# A nanobody against the helical face of a Paenibacillus Hpt domain

A tryptophan flanked by aliphatic and charged side chains marks this largely helical site on an Hpt domain-containing protein from an unclassified Paenibacillus. All structures and binding outcomes here come from computation, not experiment.

Target sequence: MSEQDHERMQRILSKTKELFLRDAHSRTDVLLTAIALWEQKEVRHQELVDRVYAFAHSLKGLAYTVGCYEVHHLSEQIDSYSIQHSGAWTELSVNELMAQVHELLAELEREWRKAGLVAEGTA

Starting nanobody: DVQLQESGGGLVQAGGSLRLSCAASGSISSLLFIGWWRQAPGKEREFVARIFGRDDKKLADSVKGRFTISIDSAENTLALQMNRLKPEDTAVYYCFAYRGRSYWGQGTQVTVSS

This is the structural model for those sequences.
């Protein structure tokens, strides 16, 4: 592979990562909606879990490819946890799922800031 | 913890305007998301508008062109300017923020008479 081919491949991967992060950003509105309503007891555990699963599942397929390895890892954990507890959600298991969701959102925030999609804030 | 306090609600005739404010106890710039939600009687709470980071604004289709969302950095407040109000805008309006977890204000009532 020539040096020019390698450089072209790196530009393609960088642009693909930016598109991945923008897609994740746009999907976060739906997720935060579900979290907010669940915390106000306006939706059931299962409704929250369905939205969490959809969010994590949408990320895990491409995250590894674009080099967002921690996002991939956390998305995989959430995906597996959701399947493992299917049909048996309790307050405890939902809270444990949400701890992982908050970790995923924190990692996405770091990636969004590095990519310039979110302004620098206080630490 | 982030504490949120809404103000600016009231009674207004259709076609009128109101400006809602949400004061935050910590720096608004440190929040991942901050925005407005509303709940009409007998309905589920619904999204109105939010700012992601400091620059990415989104409004619900039902309020685009009528509502404007902004941050006043000097006063550390989130604002929602509501113009050309309709009776269907009648609701309790809640300030919402996210940083590591969700935070909600107590809500402020907006009533639009026909």

Numbering is sequential along each chain and follows no antibody scheme. Initially, CDR1 and CDR2 meet that tryptophan, target Trp112, while CDR2 also pairs with target Asp29 and CDR3 reaches target His102. Every substitution is made in the binder, on the best design so far.

## CDR1 and CDR2 around target Trp112

Trial 1 changes Leu32 to Tyr and Gly53 to Val. The leucine rests against target Glu109 and Trp112, and the glycine grazes target Val118. The variant's affinity is estimated to be far lower than that of the starting design. No reliable pose emerges; enlarging both residues may crowd this patch.

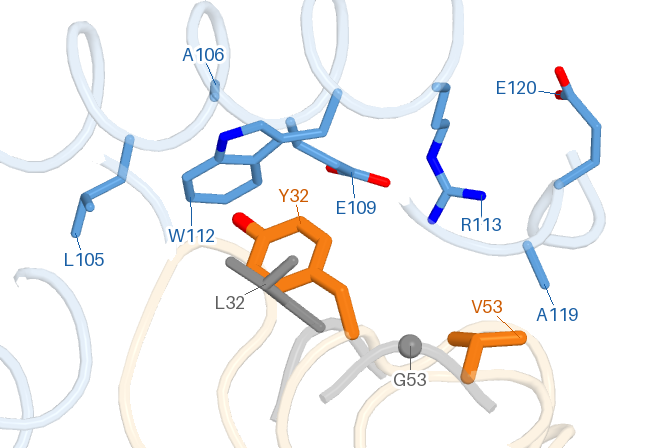
Leu32 to Tyr and Gly53 to Val near target Glu109 and Trp112, with old side chains gray, new ones orange and target residues blue. Dashes in these pictures mark polar contacts in a single prediction; only those that persist from model to model count as bonds in the text.

Trial 2 changes Leu32 to Val, Arg50 to Glu and Phe52 to Glu. The leucine and phenylalanine both contact target Trp112, and the arginine forms a salt bridge with target Asp29. By the model's reckoning, this is a far weaker binder than the starting design. Its placement is uncertain, but the new carboxylates plausibly repel Asp29 while nonpolar surface is lost.

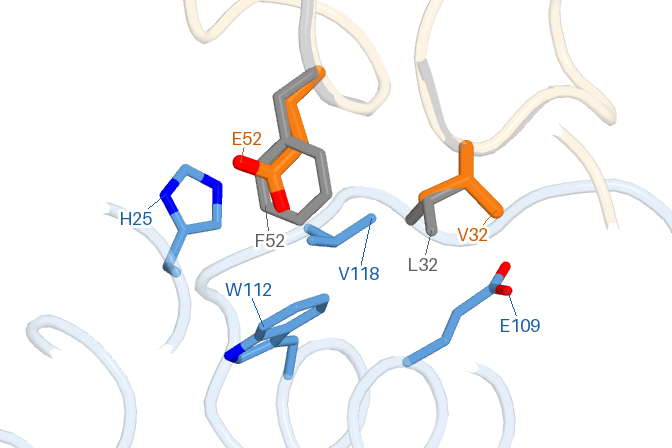
Phe52 to Glu and Leu32 to Val, overlaid on the earlier pose, near target His25 and Trp112.

Trial 3 changes Leu32, beside target Glu109 and Trp112, to Phe, and Phe33, beside target Thr28 and Leu32, to Tyr. The predicted effect is to improve binding, and both substitutions are carried forward. Phe32 keeps the leucine's partners and adds target Val118, while Tyr33 retains only target Leu32. The larger ring at 32 may cover the nonpolar patch better, although the two contributions cannot be separated.

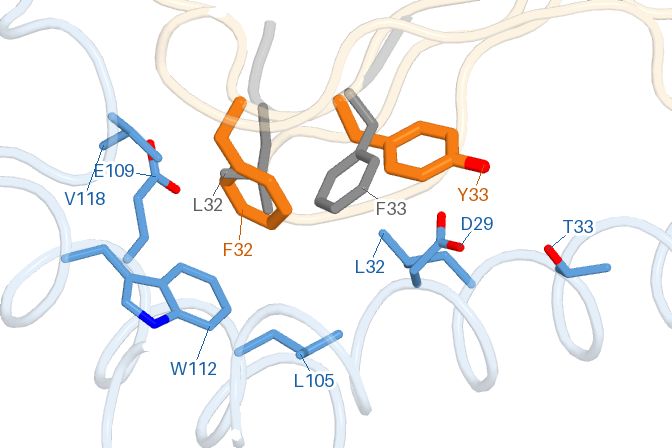
Leu32 to Phe and Phe33 to Tyr, with target Leu32, Glu109, Trp112 and Val118.

Trial 4 changes Ser29, which skims target Ala119, to Arg, and returns Phe32, against target Glu109, Trp112 and Val118, to Leu. Engagement is expected to be preserved, and neither substitution is kept. Arg29 stays peripheral, binder Leu32 contacts only Trp112, and binder Phe52 leaves that tryptophan. The contacts do not explain why these losses are tolerated.

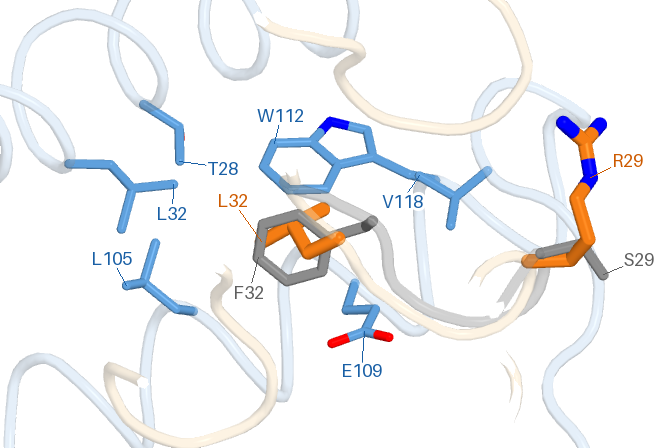
Phe32 to Leu and Ser29 to Arg, with target Glu109, Trp112 and Val118.

Trial 5 returns Tyr33, against target Leu32, to Phe, and changes Phe52, which spans target His25, Thr28, Asp29 and Trp112, to His. The model suggests that this greatly hinders recognition. Phe33 regains Thr28, but His52 touches only His25, with which it forms a hydrogen bond, and binder Phe32 loses target Glu109. One polar bond may be poor compensation for broad packing.

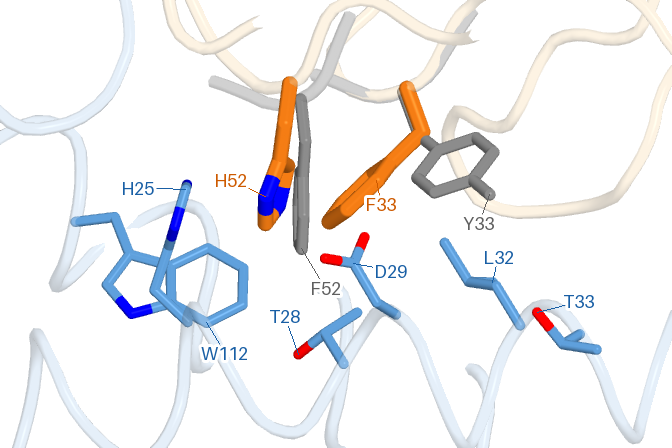
Phe52 to His and Tyr33 to Phe, with target His25, Thr28, Leu32 and Trp112.

## CDR3 and the salt bridge to target Asp29

Trial 6 changes Arg50 to His, Gly100 to Tyr and Ser102 to Tyr. The old residues respectively pair with target Asp29, brush target His102 and hydrogen-bond to target Glu39. Judged against the best design so far, the modelled hold is looser. Tyr100 reaches target His102 and Ala106, and Tyr102 lies along target Leu32, Ile35, Ala36 and Glu39, but His50 scarcely reaches Asp29. The lost salt bridge may outweigh the added packing.

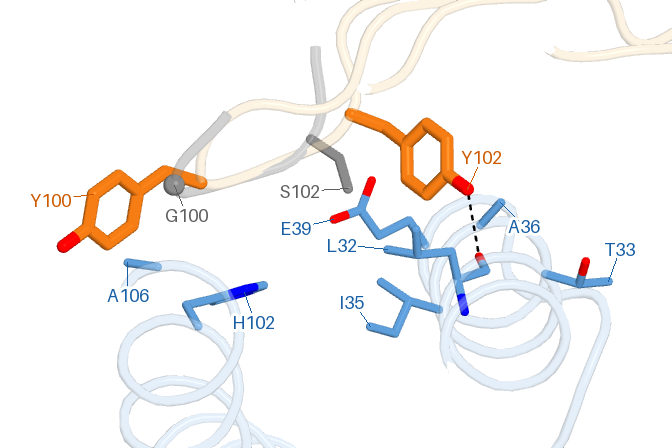
Ser102 to Tyr and Gly100 to Tyr, with target Ile35, Glu39, His102 and Ala106.

Trial 7 changes Arg50 to Ala, Phe96 to Asp and Arg101 to Tyr. Beforehand, Arg50 pairs with target Asp29, Phe96 covers target Ala36 and Arg101 grazes target His102. Affinity is estimated to be far below that of the best design so far. The model finds no dependable arrangement, plausibly because a salt bridge disappears and a charge replaces a ring facing nonpolar surface.

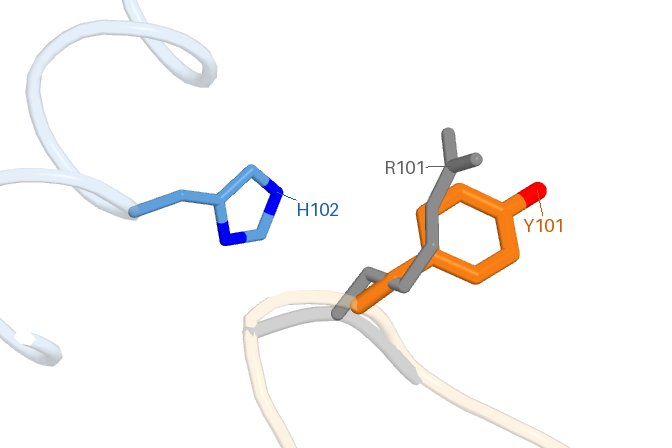
Arg101 to Tyr, overlaid on the earlier pose, beside target His102.

## The loops around target His25 and Val118

Trial 8 changes Phe52 to Leu and Gly53 to Leu. The ring spans target His25, Thr28, Asp29 and Trp112, while the glycine lightly touches target His25, Leu117 and Val118. By the model's reckoning, the variant is a weaker binder. Leu52 keeps only His25, Leu53 meets His25, Trp112 and Val118, and binder Phe32 trades Val118 for target Leu32. The redistributed packing may fit less well in this background.

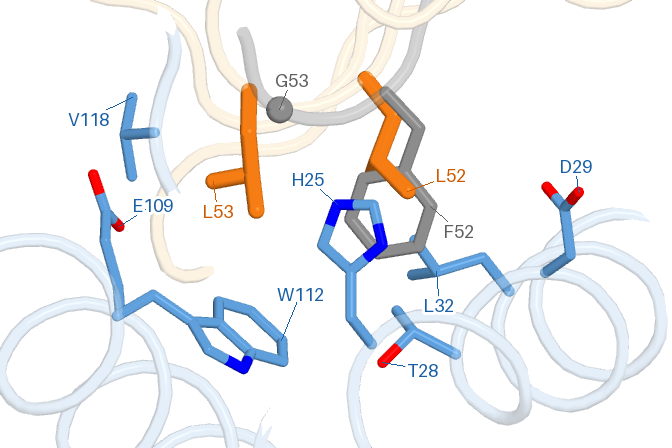
Phe52 to Leu and Gly53 to Leu, with target His25, Trp112 and Val118.

Trial 9 changes Phe32, against target Glu109, Trp112 and Val118, to Asp, and Arg50, partner of target Asp29, to Val. The computed effect is to reduce binding sharply. The nanobody adopts a different pose, with no stable partner for Asp32 and with Val50 just brushing target Thr33. Repulsion from Glu109 and the missing salt bridge could both disfavor the earlier pose.

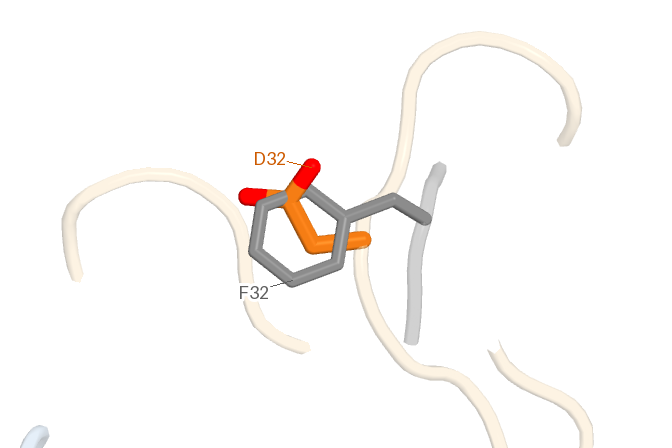
Phe32 to Asp, with the old binder overlaid on the new pose and no target residue near enough to draw.

Trial 10 changes Gly53, in light contact with target His25, Leu117 and Val118, to Trp, and Lys58, which also forms a salt bridge with target Asp29, to Val. Engagement is predicted to be impaired. Trp53 settles against His25 and Val118, but Val58 makes no lasting contact. The indole's packing may not repay the loss of charge pairing.

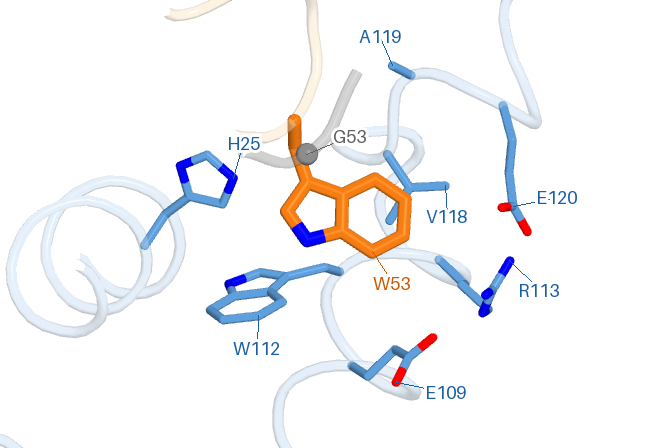
Gly53 to Trp, with target His25, Trp112 and Val118.

Trial 11 changes Gly53 to Leu, Arg101 to Gly and Ser102 to Ala. Gly53 skims target His25, Leu117 and Val118, Arg101 grazes target His102, and Ser102 hydrogen-bonds to target Glu39. The model suggests that this enhances recognition, and all three substitutions are carried forward. Leu53 fits against target Glu109, Trp112 and Val118, taking over the last from binder Phe32. Gly101 remains marginal, Ala102 rests on Glu39, and binder Asp56 regains a hydrogen bond to target His25. Leucine plausibly fills space left by glycine, though the CDR3 changes may also contribute.

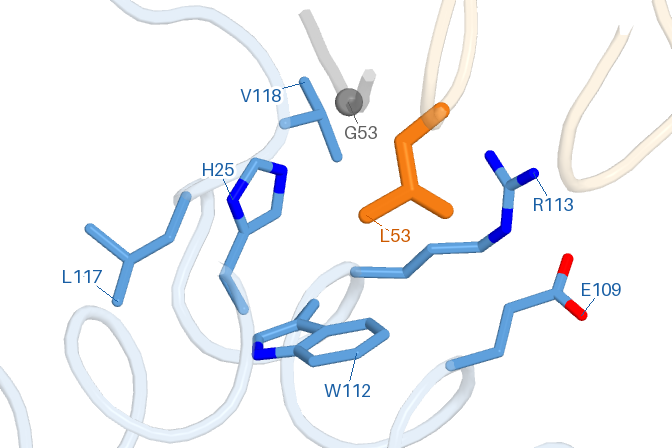
Gly53 to Leu, with target Glu109, Trp112 and Val118.

## The aromatic contacts of CDR2 and CDR3

Trial 12 changes Tyr33 to Phe, Phe52 to Ala and Gly100 to Ile. Tyr33 touches target Leu32, Phe52 bridges target His25, Thr28, Asp29 and Trp112, and Gly100 brushes target His102. Judged against the best design so far, the predicted hold is much looser. No credible pose results; a methyl group at 52 probably leaves a gap, and the other changes may add to the cost.

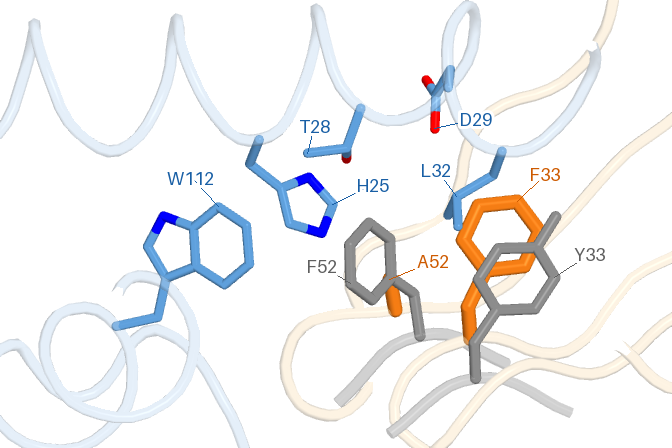
Phe52 to Ala and Tyr33 to Phe, with target His25, Leu32 and Trp112.

Trial 13 changes Phe52, lying between target His25 and Trp112, to Gly, and Tyr98 to Val. The tyrosine contacts target Leu32, His102 and Leu105 and hydrogen-bonds to the histidine. Estimated affinity is far lower than that of the best design so far. The binder cannot be placed reliably, probably because two separate patches lose their rings at once.

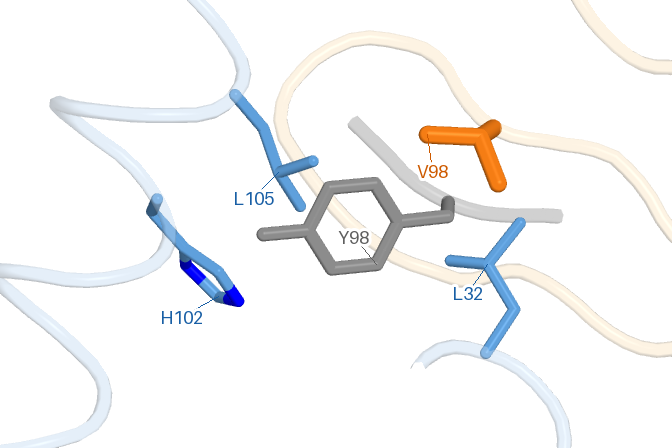
Tyr98 to Val, with target Leu32, His102 and Leu105.

Trial 14 changes Phe52, with the same partners, to Leu, and Lys57, which just reaches target Thr122, to Thr. By the model's reckoning, the variant binds about as well as the best design so far, and it is not retained. Leu52 keeps target His25 and Thr28, while Thr57 has no stable partner. Binder Phe32 gains target Thr28 and Leu32, and binder Tyr98 gains target Ile35, which may compensate for the smaller residue more fully than the repacking in trial 8.

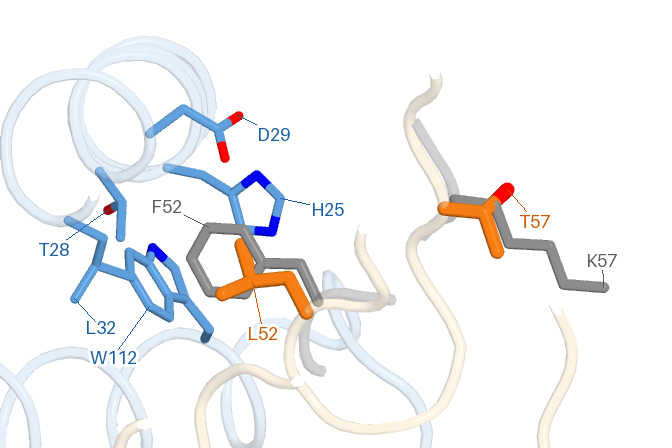
Phe52 to Leu and Lys57 to Thr, with target His25, Thr28 and Trp112.

Trial 15 changes Leu53 to Val, Asp55 to Lys and Tyr98 to Pro. Leu53 covers target Glu109, Trp112 and Val118, Asp55 skims target Val118 and Thr122, and Tyr98 engages target Leu32, His102 and Leu105. The predicted effect is to reduce binding greatly. The pose is unresolved, but proline lacks both the aromatic ring and the hydroxyl, and may distort CDR3.

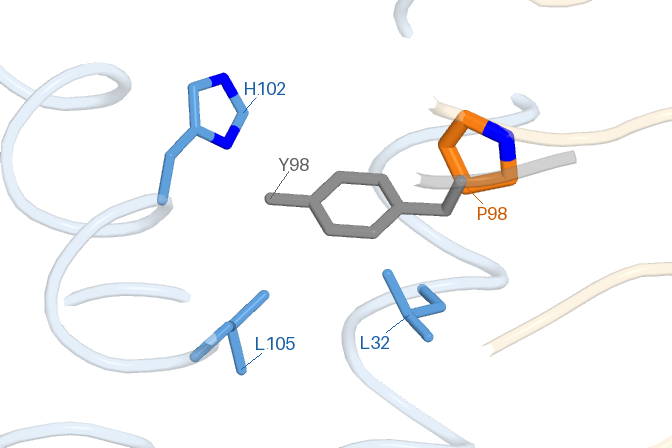
Tyr98 to Pro, overlaid on the earlier pose, with target Leu32, His102 and Leu105.

## The surface around target Asp29 and Leu32

Trial 16 changes Arg50 to Tyr, Leu53 to Phe and Arg54 to Ile. Arg50 pairs with target Asp29, Leu53 sits on the patch around target Trp112, and Arg54 has no persistent contact. Engagement is expected to be severely impaired. Tyr50 hydrogen-bonds to Asp29, Phe53 adds target Arg113, and Ile54 stays unengaged. A neutral hydrogen bond may be an inadequate replacement for the salt bridge.

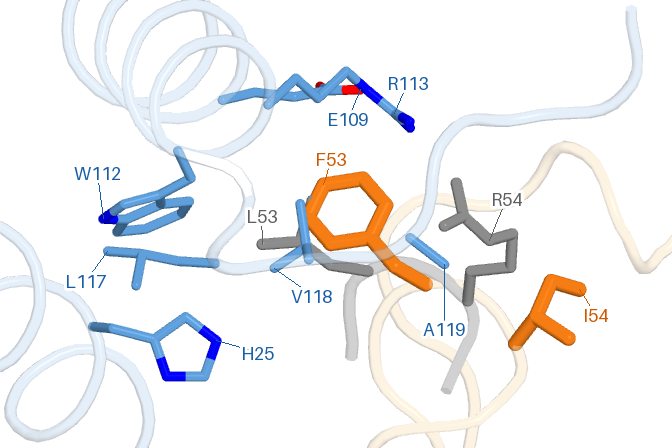
Leu53 to Phe and Arg54 to Ile, with target Trp112, Arg113 and Val118.

Trial 17 changes Tyr33 to Trp, Asp55 to Gln and Tyr98 to Arg. Both tyrosines touch target Leu32, Tyr98 also meets target His102 and Leu105, and Asp55 grazes target Val118 and Thr122. The model suggests that this strongly hinders recognition. No trustworthy pose is found; arginine probably suits the leucine surface poorly, and tryptophan may crowd it.

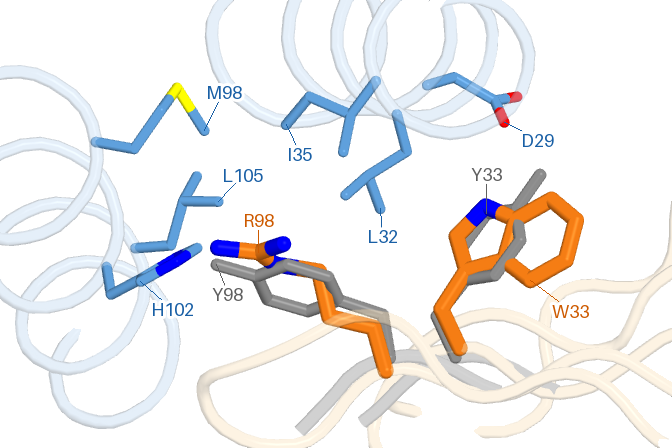
Tyr98 to Arg and Tyr33 to Trp, overlaid on the earlier pose, with target Leu32, His102 and Leu105.

Trial 18 changes Arg50 to Lys, Phe52 to Tyr and Gly101 to Gln. The old residues respectively pair with target Asp29, link target His25 and Trp112, and brush target His102. Judged against the best design so far, the computed hold is far looser. The pose shifts: Lys50 keeps the salt bridge and adds hydrogen bonds to His25, Tyr52 touches only His25, and Gln101 is unengaged. Binder Trp37 and Phe96 lose target Leu37 and Ala36, respectively, suggesting that conserved charge is insufficient when the surrounding packing is disturbed.

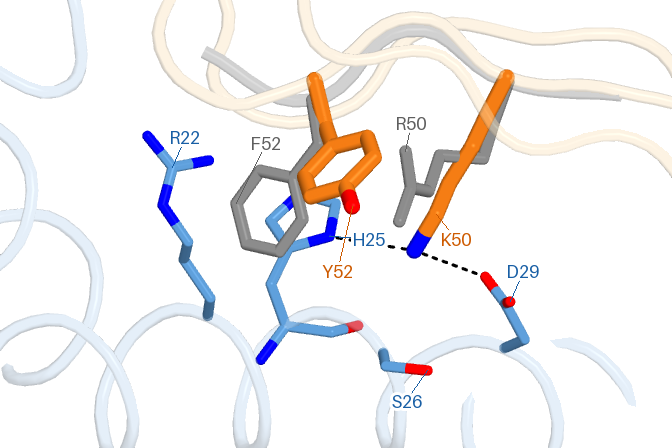
Arg50 to Lys and Phe52 to Tyr, with the old binder overlaid on the new pose, near target His25 and Asp29.

## The interface as a whole

The best design overall comes from trial 11 and carries Phe32, Tyr33, Leu53, Gly101 and Ala102. It is predicted to bind far better than the starting design, with moderate confidence in the modelled interface.

Final nanobody: DVQLQESGGGLVQAGGSLRLSCAASGSISSLFYIGWWRQAPGKEREFVARIFLRDDKKLADSVKGRFTISIDSAENTLALQMNRLKPEDTAVYYCFAYRGGAYWGQGTQVTVSS

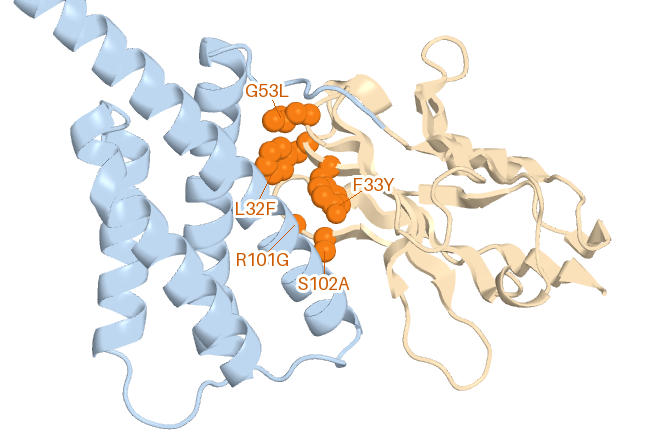
The final complex, with the target pale blue, the binder pale orange and side chains that differ from the start as orange spheres.

Because every trial combines substitutions, preferences at individual positions are inferences. The predictions favor nonpolar coverage of target Trp112 and its surroundings by binder Phe32, Phe52 and Leu53, with leucine tolerated at 32 or 52 in some backgrounds. They favor positive binder Arg50 and Lys58 opposite target Asp29, Tyr33 against target Leu32, and Tyr98 packing on target Leu32 and Leu105 while hydrogen-bonding to target His102. Small residues suffice at binder positions 101 and 102. Binder Phe96 and the untested framework residues Trp37, Arg45 and Trp104 extend the interface around target Ala36 and Gln40.

The predictions disfavor acidic residues at the binder's packing positions 32, 52 and 96, very small or polar residues at 52, and loss of the tyrosine at 98. They also disfavor giving up either salt bridge to target Asp29, even in exchange for extra aromatic contact elsewhere.